# Reading the Y137 site on a lumazine-binding protein

Y137, an aromatic residue on a strand of the target, sits at the heart of this site. Around it lie more greasy side chains: I57, F83, F115 and F117 from strands and a loop, and L74 and A77 from a helix. Charge is scarcer and sits toward the edges, with K80 on one side and D61 on another. A binder here has to fill a nonpolar surface and also answer a few charges.

The target is a bacterial lumazine-binding protein, and the sequence may be one domain of it. The binder is a nanobody, numbered sequentially along the chain shown rather than by an antibody scheme. Every structure and every ranking below is a computed prediction; nothing here has been tested in an assay.

Target sequence: MGAAAQAEDRPRSQQAAKPVYVQEYRAIVEVLNKYNEGCKQAKSSIMKPAFSEQATIFGVDANGKLAGGPIQGLFSAIDKPPFRPSPEARSAIVRIDIAGTAASARIDSNDVSGFSFTDFFNLLKVEGKWTVVSKIYHTHAAP

Starting binder: DVQLQASGGGSVQAGGSLRLSCVASQNVSIFLVMGWYRQVPGSQRERVALIIFGRTFYAGSVEGRFTISRDNAKNSIYLQMNNLKPEDSAVYYCRAVFDDDYWGQGTQVTVSS

This is the structural model for those sequences.
């Protein structure tokens, strides 16, 4: 009979009952902090590793018109005026939702070169690495 | 590559109006940063009016007189300049950021007293 030789495999639902997202949450926070630090330093080289090269960025302007496209536009913009190093910048990772290899997140930011943003991110775990594949943003009005 | 063609400059009397146009070779909806700079000989280019991540900025010297806009259907970015003053005389350059930083060739604005 040998109960040890018949090690019981729990159903996957029971094996997933314990909090399994702790490692994934930490990994996603590290990825998102590359974005936050890139904004704070106004350096695309710092944030670029957080993004897929195929990622997109979109927002809506004051007239309700769609703006955006390839993520490279963010990288080109952040490296140049009016963006500048902003030691005053403050960011909060407001929410992270994880389902398997997919996640979404929200970051609120103040004082990034005089801007305030709310960013929504979609992330995928690609070849074991969490990567942003979509960013949409809202630019808040000046105080 | 993105090409920007600026036009609409000219000579006007003080108090007059001009509308500058910048036609892009790409849909202007892809630009996260776009707008207008100006340069007087011997000086650095200065910001005039920009749209930056959907937020509009104006230099203090032009606020209330100039209006930046875009028209996605015409692939164009505009600067409406009203109540022009002699100190607005400059070469005006459009700028757009997509995968790199792109500039138009400039258009001269001359405002006489």

## The starting interface

In the starting model, CDR2 of the binder covers much of the nonpolar surface. Its F53 packs against L74, A77, F83, F117 and Y137 of the target, and the backbone of F53 hydrogen-bonds to T139. Binder I52 rests on P82, F83 and F115, while R55 and F57 lie further out, both touching F115. From CDR1, L32 reaches I57, G73 and Y137, and S29 pairs backbone to backbone with G68. CDR3 lies near the helix and K80, where D100 forms a salt bridge. In the framework, R70 forms another with D61.

## CDR2 over the aromatic surface

The first candidate carries two mutations, I30S in CDR1 and R55W in CDR2. It is favored by the calculation and becomes the current lead. I30 only grazes G68, and S30 does little more, brushing G68 and G69. At 55, the arginine side chain gives up a hydrogen bond to the backbone of G114 and its packing on F115, while the tryptophan keeps the contacts with T139 and A142. A broad aromatic side chain may suit this mostly nonpolar patch, but the two mutations are never separated. CDR3 also shifts: D101 now forms a salt bridge with K80 and a backbone hydrogen bond to S76.

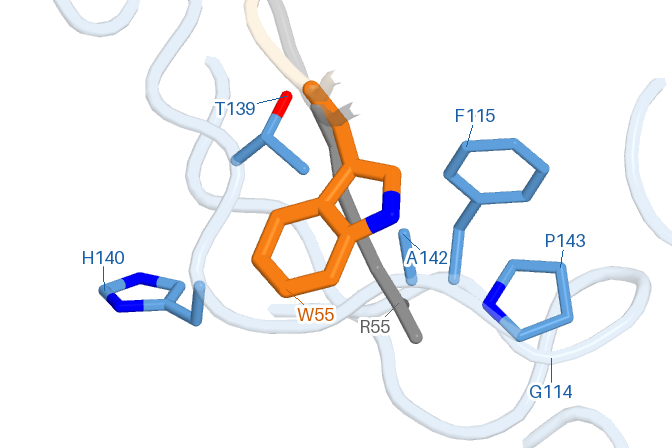
R55W beside target residues G114, F115, T139, H140, A142 and P143, with the old side chain in gray, the new one in orange and the target in blue. In every panel, a dashed line is a polar contact in that particular model; a bond that most other predictions lack is treated as absent in the text.

The next candidate changes one residue, F53W. Predicted affinity falls sharply, and the current lead stays. F53 is the binder residue packed among L74, A77, F83, F117 and Y137. With tryptophan there, the model offers no placement reliable enough to compare contacts. The likeliest reading is size: tryptophan is also aromatic and largely nonpolar, but it is bulkier than the phenylalanine it replaces.

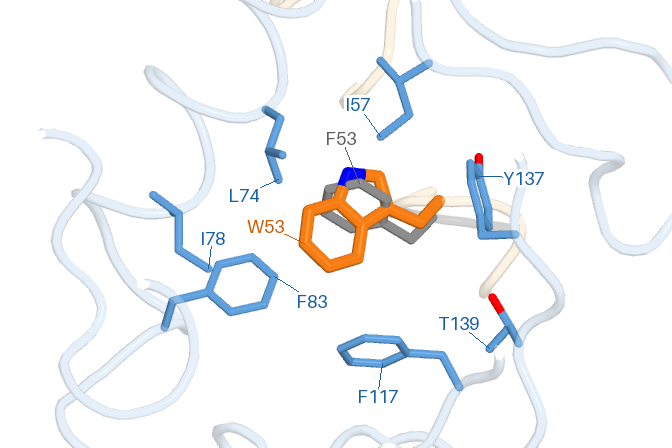
F53W with target residues I57, L74, I78, F83, F117, Y137 and T139.

F31L in CDR1 and I52G in CDR2 come together in the following candidate. It ranks far lower than the current lead, which is kept. F31 has only a marginal contact with A67, whereas I52 packs on P82, F83 and F115. Neither replacement can be placed with confidence. Glycine has no side chain to cover those three target residues, which may account for much of the drop, though the pair leaves the shares unresolved.

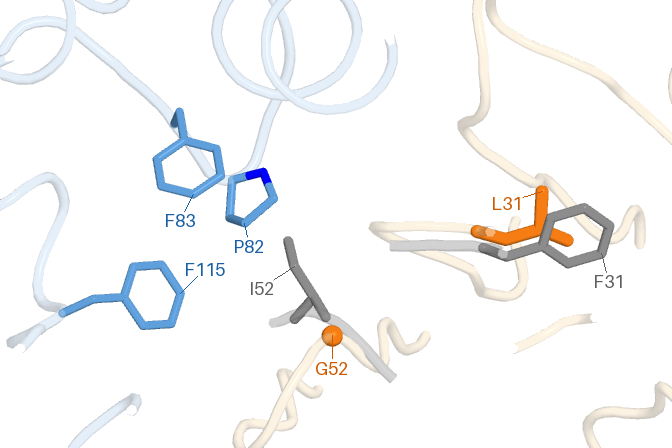
I52G and F31L, with target residues P82, F83 and F115.

## The outer edge of CDR2, CDR3 and the G68 strand

F57Y is paired with D99W, a CDR3 mutation. The calculation disfavors this candidate, so the lead does not change. In the lead, F57 just reaches P143, and Y57 holds no steady contact with the target at all. W99 does find Q72, and its backbone hydrogen-bonds to S76. Nearby, however, F98 loses both its packing on P70 and its backbone pairing with G73. The bulk of tryptophan may be pushing CDR3 out of place, but the effects of the two mutations cannot be told apart.

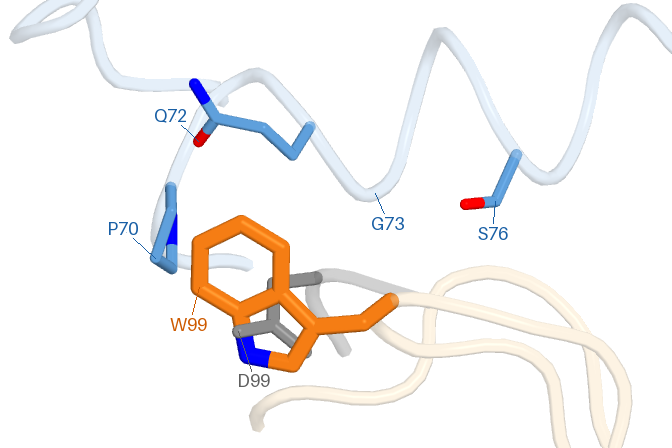
D99W with target residues P70, Q72, G73 and S76.

The same outer position is tested alone in F57N. Predicted affinity is essentially unchanged, and the current lead is retained. The asparagine packs on P82 instead of brushing P143. Elsewhere, the side chain of R70 loses its hydrogen bond to the backbone of L66, and the backbone of D101 loses its bond to S76. The new contact and the lost ones may roughly cancel.

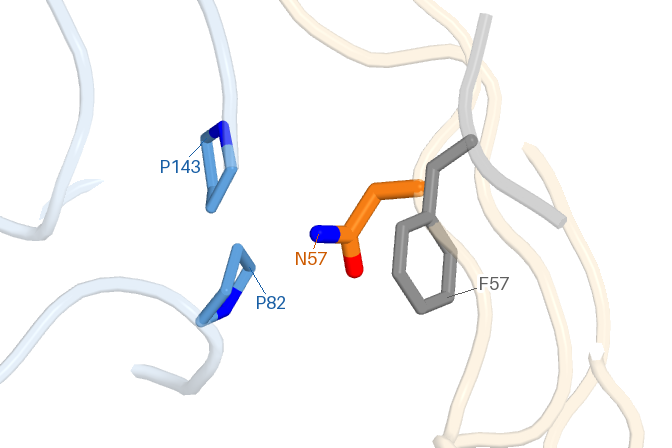
F57N with target residues P82 and P143.

S29I moves the review to CDR1. It is predicted to bind more weakly than the current lead, which stands. The isoleucine keeps the backbone pairing with G68 and adds packing on L66, an apparent gain. The one recorded loss is distant, the D101 backbone bond to S76, and F57N loses that same bond without a clear change in rank. The contacts do not really explain this result.

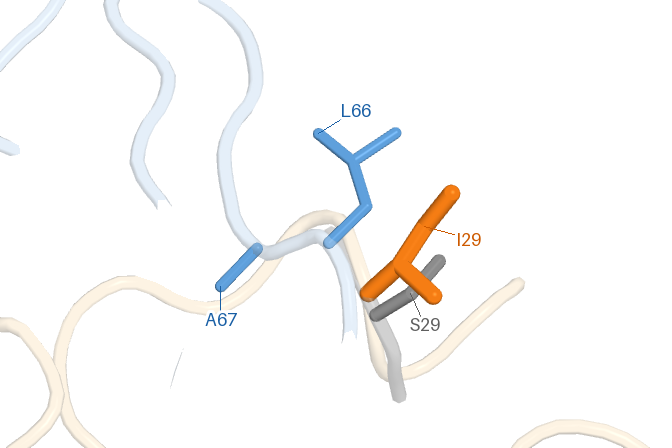
S29I with target residues L66 and A67.

## The helix face and K80

V33S in CDR1 and V97D in CDR3 are tried together. This candidate is predicted to bind much more weakly, and the lead is unchanged. V33 lightly touches A77, and S33 has no steady contact. V97 packs on G73, but D97 only skims G73, S76 and A77, while F98 again loses its contacts with P70 and G73. A charged aspartate without a charged partner is a plausible weak point, although V33S may contribute too.

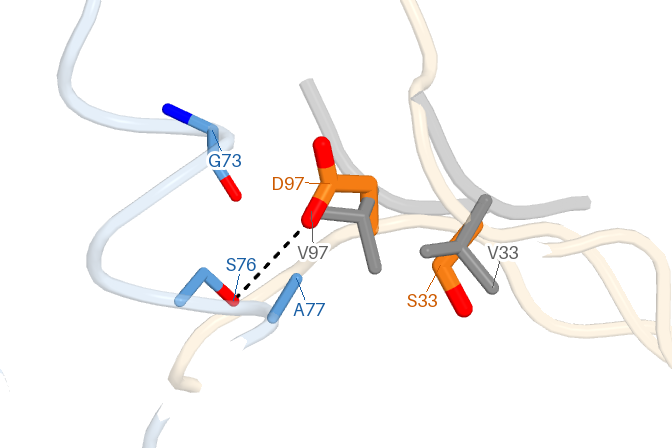
V97D and V33S, with target residues G73, S76 and A77.

At the other end of CDR3, D101G is a single mutation. The calculation strongly disfavors it, leaving the lead as it was. D101 packs on K80 and forms a salt bridge with it, and its backbone bonds to S76. The glycine variant has no trustworthy pose. Since glycine has no acidic group to pair with the lysine, loss of that charge match is the natural inference.

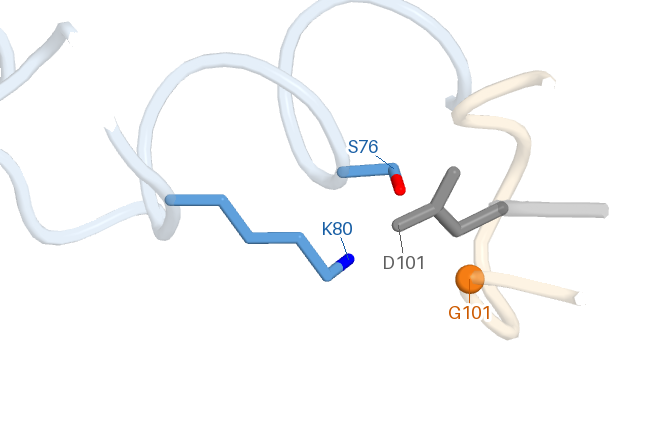
D101G with target residues S76 and K80.

## Back to the center, and the loops around it

F53Y returns to the residue facing Y137. It ranks lower than the current lead, which remains in place. Y53 still packs on F83, F117 and Y137 and keeps its backbone bond to T139. It gains I57 but loses L74 and A77. Tyrosine's added hydroxyl is polar and may sit poorly in such nonpolar surroundings.

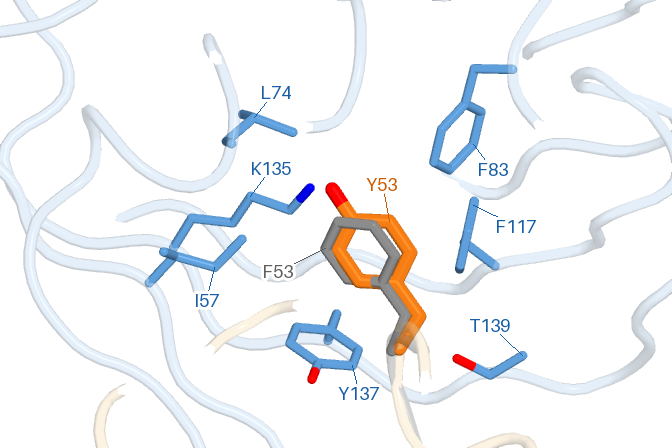
F53Y with target residues I57, L74, F83, F117, K135, Y137 and T139.

Two loop residues change in the next candidate, L32R in CDR1 and G54F in CDR2. Predicted affinity drops by a large margin, so neither mutation is carried forward. L32 packs on I57 and G73, and G54 lies close to V60, D61, A62 and Y137. No confident placement emerges for either new side chain. Putting a charge where a nonpolar residue packs, and a large ring where glycine fits closely, could each do harm; the pair does not show which matters more.

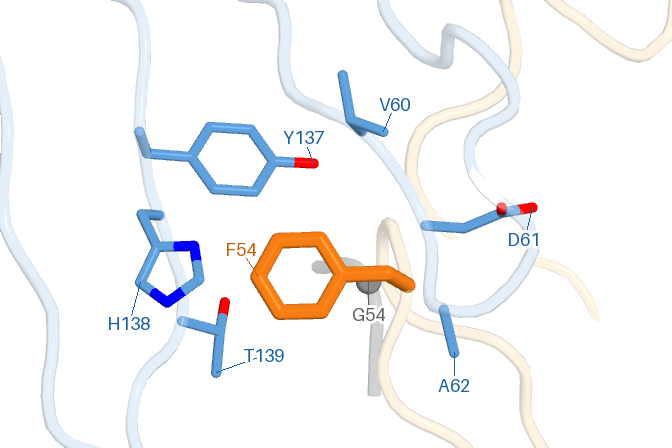
G54F, laid onto the earlier design's pose, with target residues V60, D61, A62, Y137, H138 and T139.

D99S and D101G are then combined. The result is a much weaker predicted binder, and the lead holds. D99 makes only light contact with P70, Q72 and G73, while D101 carries the K80 salt bridge. D101G alone already brings a large predicted loss, so the same missing charge is a sufficient explanation here. What D99S does by itself remains unknown.

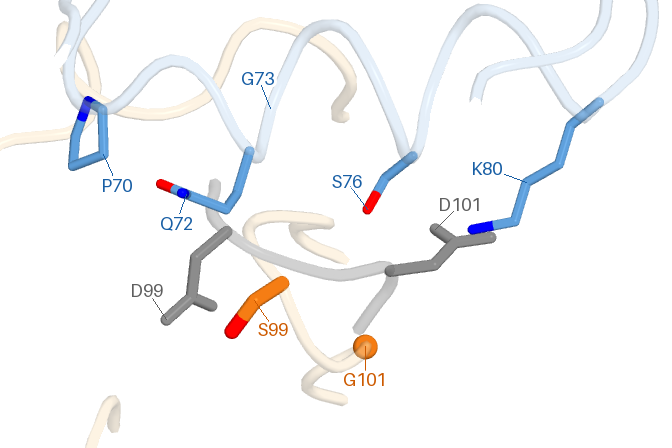
D101G and D99S, with target residues P70, Q72, G73, S76 and K80.

## P143, A67 and L66 at the periphery

At the outer end of CDR2, the candidate is F57L. It is predicted to strengthen binding and becomes the current lead. Where F57 barely meets P143, L57 packs on it. F53 loses its contact with F117 in this model, yet the ranking still rises. A compact nonpolar side chain may simply suit this proline better than the larger aromatic ring.

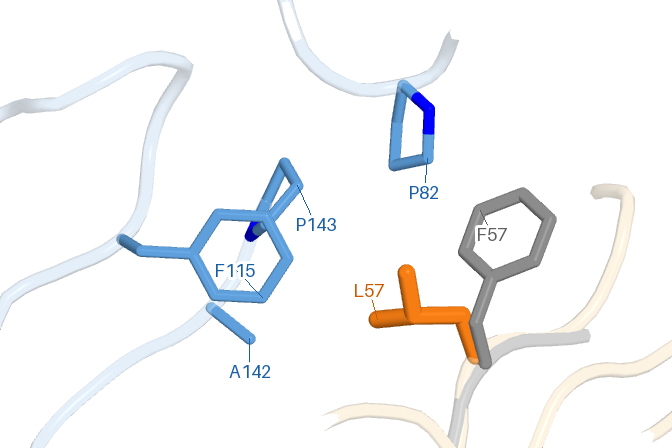
F57L with target residues P82, F115, A142 and P143.

F31L now appears on its own, in the background of the new lead. The calculation disfavors it, and F31 is kept. Both side chains merely brush A67, so the direct contact says little. The differences lie elsewhere: L32, L50 and F53 gain packing on Y137, P82 and F117 respectively, while V97 loses G73 and D101 loses both its S76 bond and its K80 salt bridge. Loss of that charge pair may outweigh the added packing.

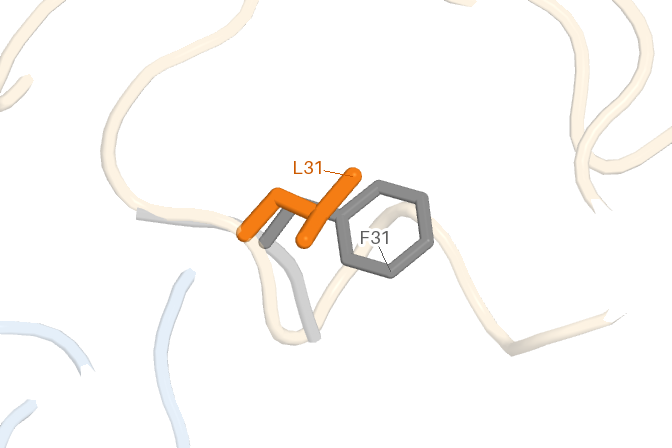
F31L, with no target residue close enough to be drawn.

S29Q revisits the CDR1 residue paired with G68. Its predicted affinity rises, making it the current lead. Q29 keeps the backbone pairing with G68 and packs on L66, and F53 regains F117. I29 also reached L66, in an earlier background, and ranked lower, so that contact alone is not enough. Glutamine's polar end may be better tolerated at this edge than a wholly nonpolar side chain.

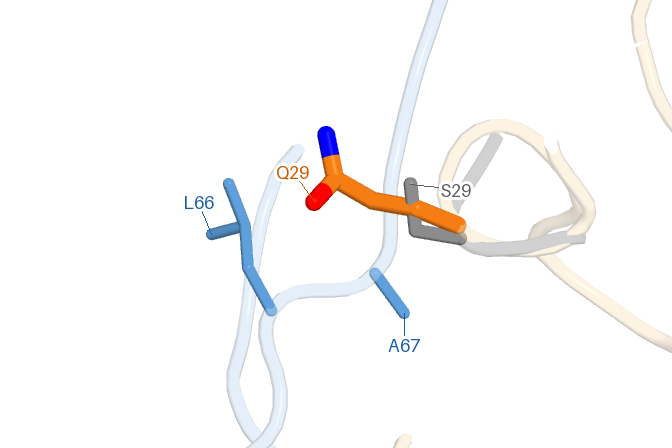
S29Q with target residues L66 and A67.

## The helix side of the core

V33I adds a little bulk beside the helix. It is predicted to bind more weakly, and V33 stays. I33 does pack on A77, which V33 only touches. But Q29 loses its backbone pairing with G68, even as its side chain finds new partners in D61, K65 and the L66 backbone, and F53 loses L74. The extra size may disturb these neighbors more than the A77 contact repays.

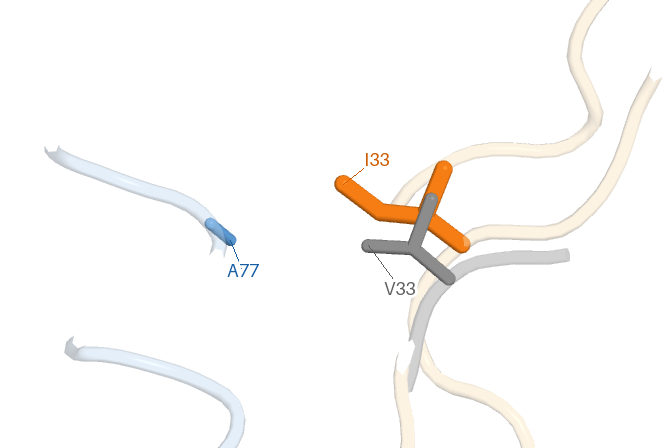
V33I with target residue A77.

The last candidate, F53I, is ranked far below the current lead and is not adopted. I53 packs on F115 and Y137 and keeps the backbone bond to T139, but contacts with L74, A77, F83 and F117 disappear. Isoleucine is nonpolar, yet smaller than phenylalanine and without a ring, so it probably leaves much of the surface uncovered.

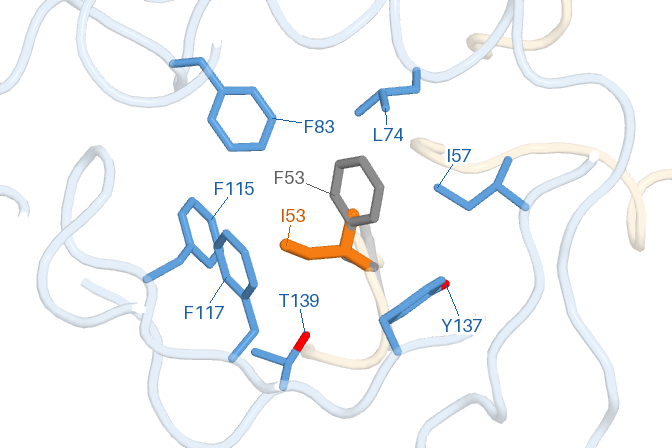
F53I with target residues I57, L74, F83, F115, F117, Y137 and T139.

The best design overall is therefore the S29Q candidate, which carries S29Q, I30S, R55W and F57L relative to the start. It is predicted to bind far more tightly than the starting binder, with a confidently modelled interface.

Final binder: DVQLQASGGGSVQAGGSLRLSCVASQNVQSFLVMGWYRQVPGSQRERVALIIFGWTLYAGSVEGRFTISRDNAKNSIYLQMNNLKPEDSAVYYCRAVFDDDYWGQGTQVTVSS

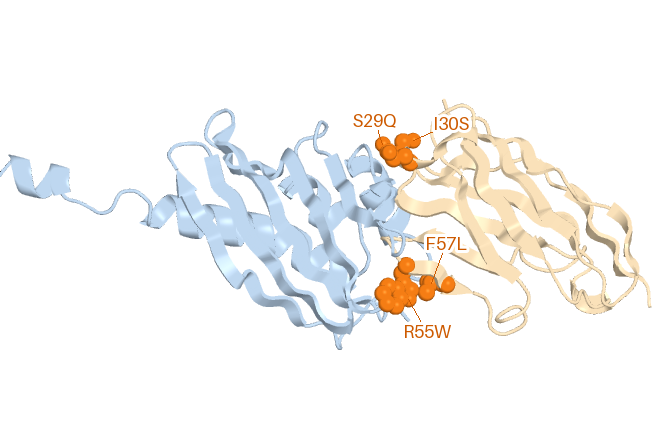
The whole final complex, with the target in pale blue, the binder in pale orange and the side chains that differ from the start as orange spheres.

## What this target wants from a binder

The predictions favor phenylalanine at binder position 53, facing L74, A77, F83, F117 and Y137. Larger tryptophan, more polar tyrosine and smaller isoleucine all rank lower, so both size and nonpolar character seem to matter. Around it, the predictions favor keeping nonpolar I52 and L32 and the small G54. The evidence for these three comes only from paired mutations.

An acid at position 101 is the clearest charge requirement. It answers K80, and both candidates with glycine there fall far. V97 is best left nonpolar, with the caution that aspartate was tried only alongside V33S. V33 itself looks well sized, since isoleucine ranks lower. F31 is also worth keeping, though its own contacts do not show why.

The edges offer more room for improvement. At 57, the predictions favor leucine against P143; asparagine is neutral relative to phenylalanine, and tyrosine was seen only in a losing pair. At 29, they favor a long polar side chain that reaches L66 while the backbone stays paired with G68, and isoleucine is less suitable. Tryptophan at 55 suits the T139 to A142 stretch in the model, but its benefit is not separated from that of I30S.

What to avoid is altering the size or polarity of the central phenylalanine, removing the acid that meets K80, or placing a charge against the nonpolar center without a partner.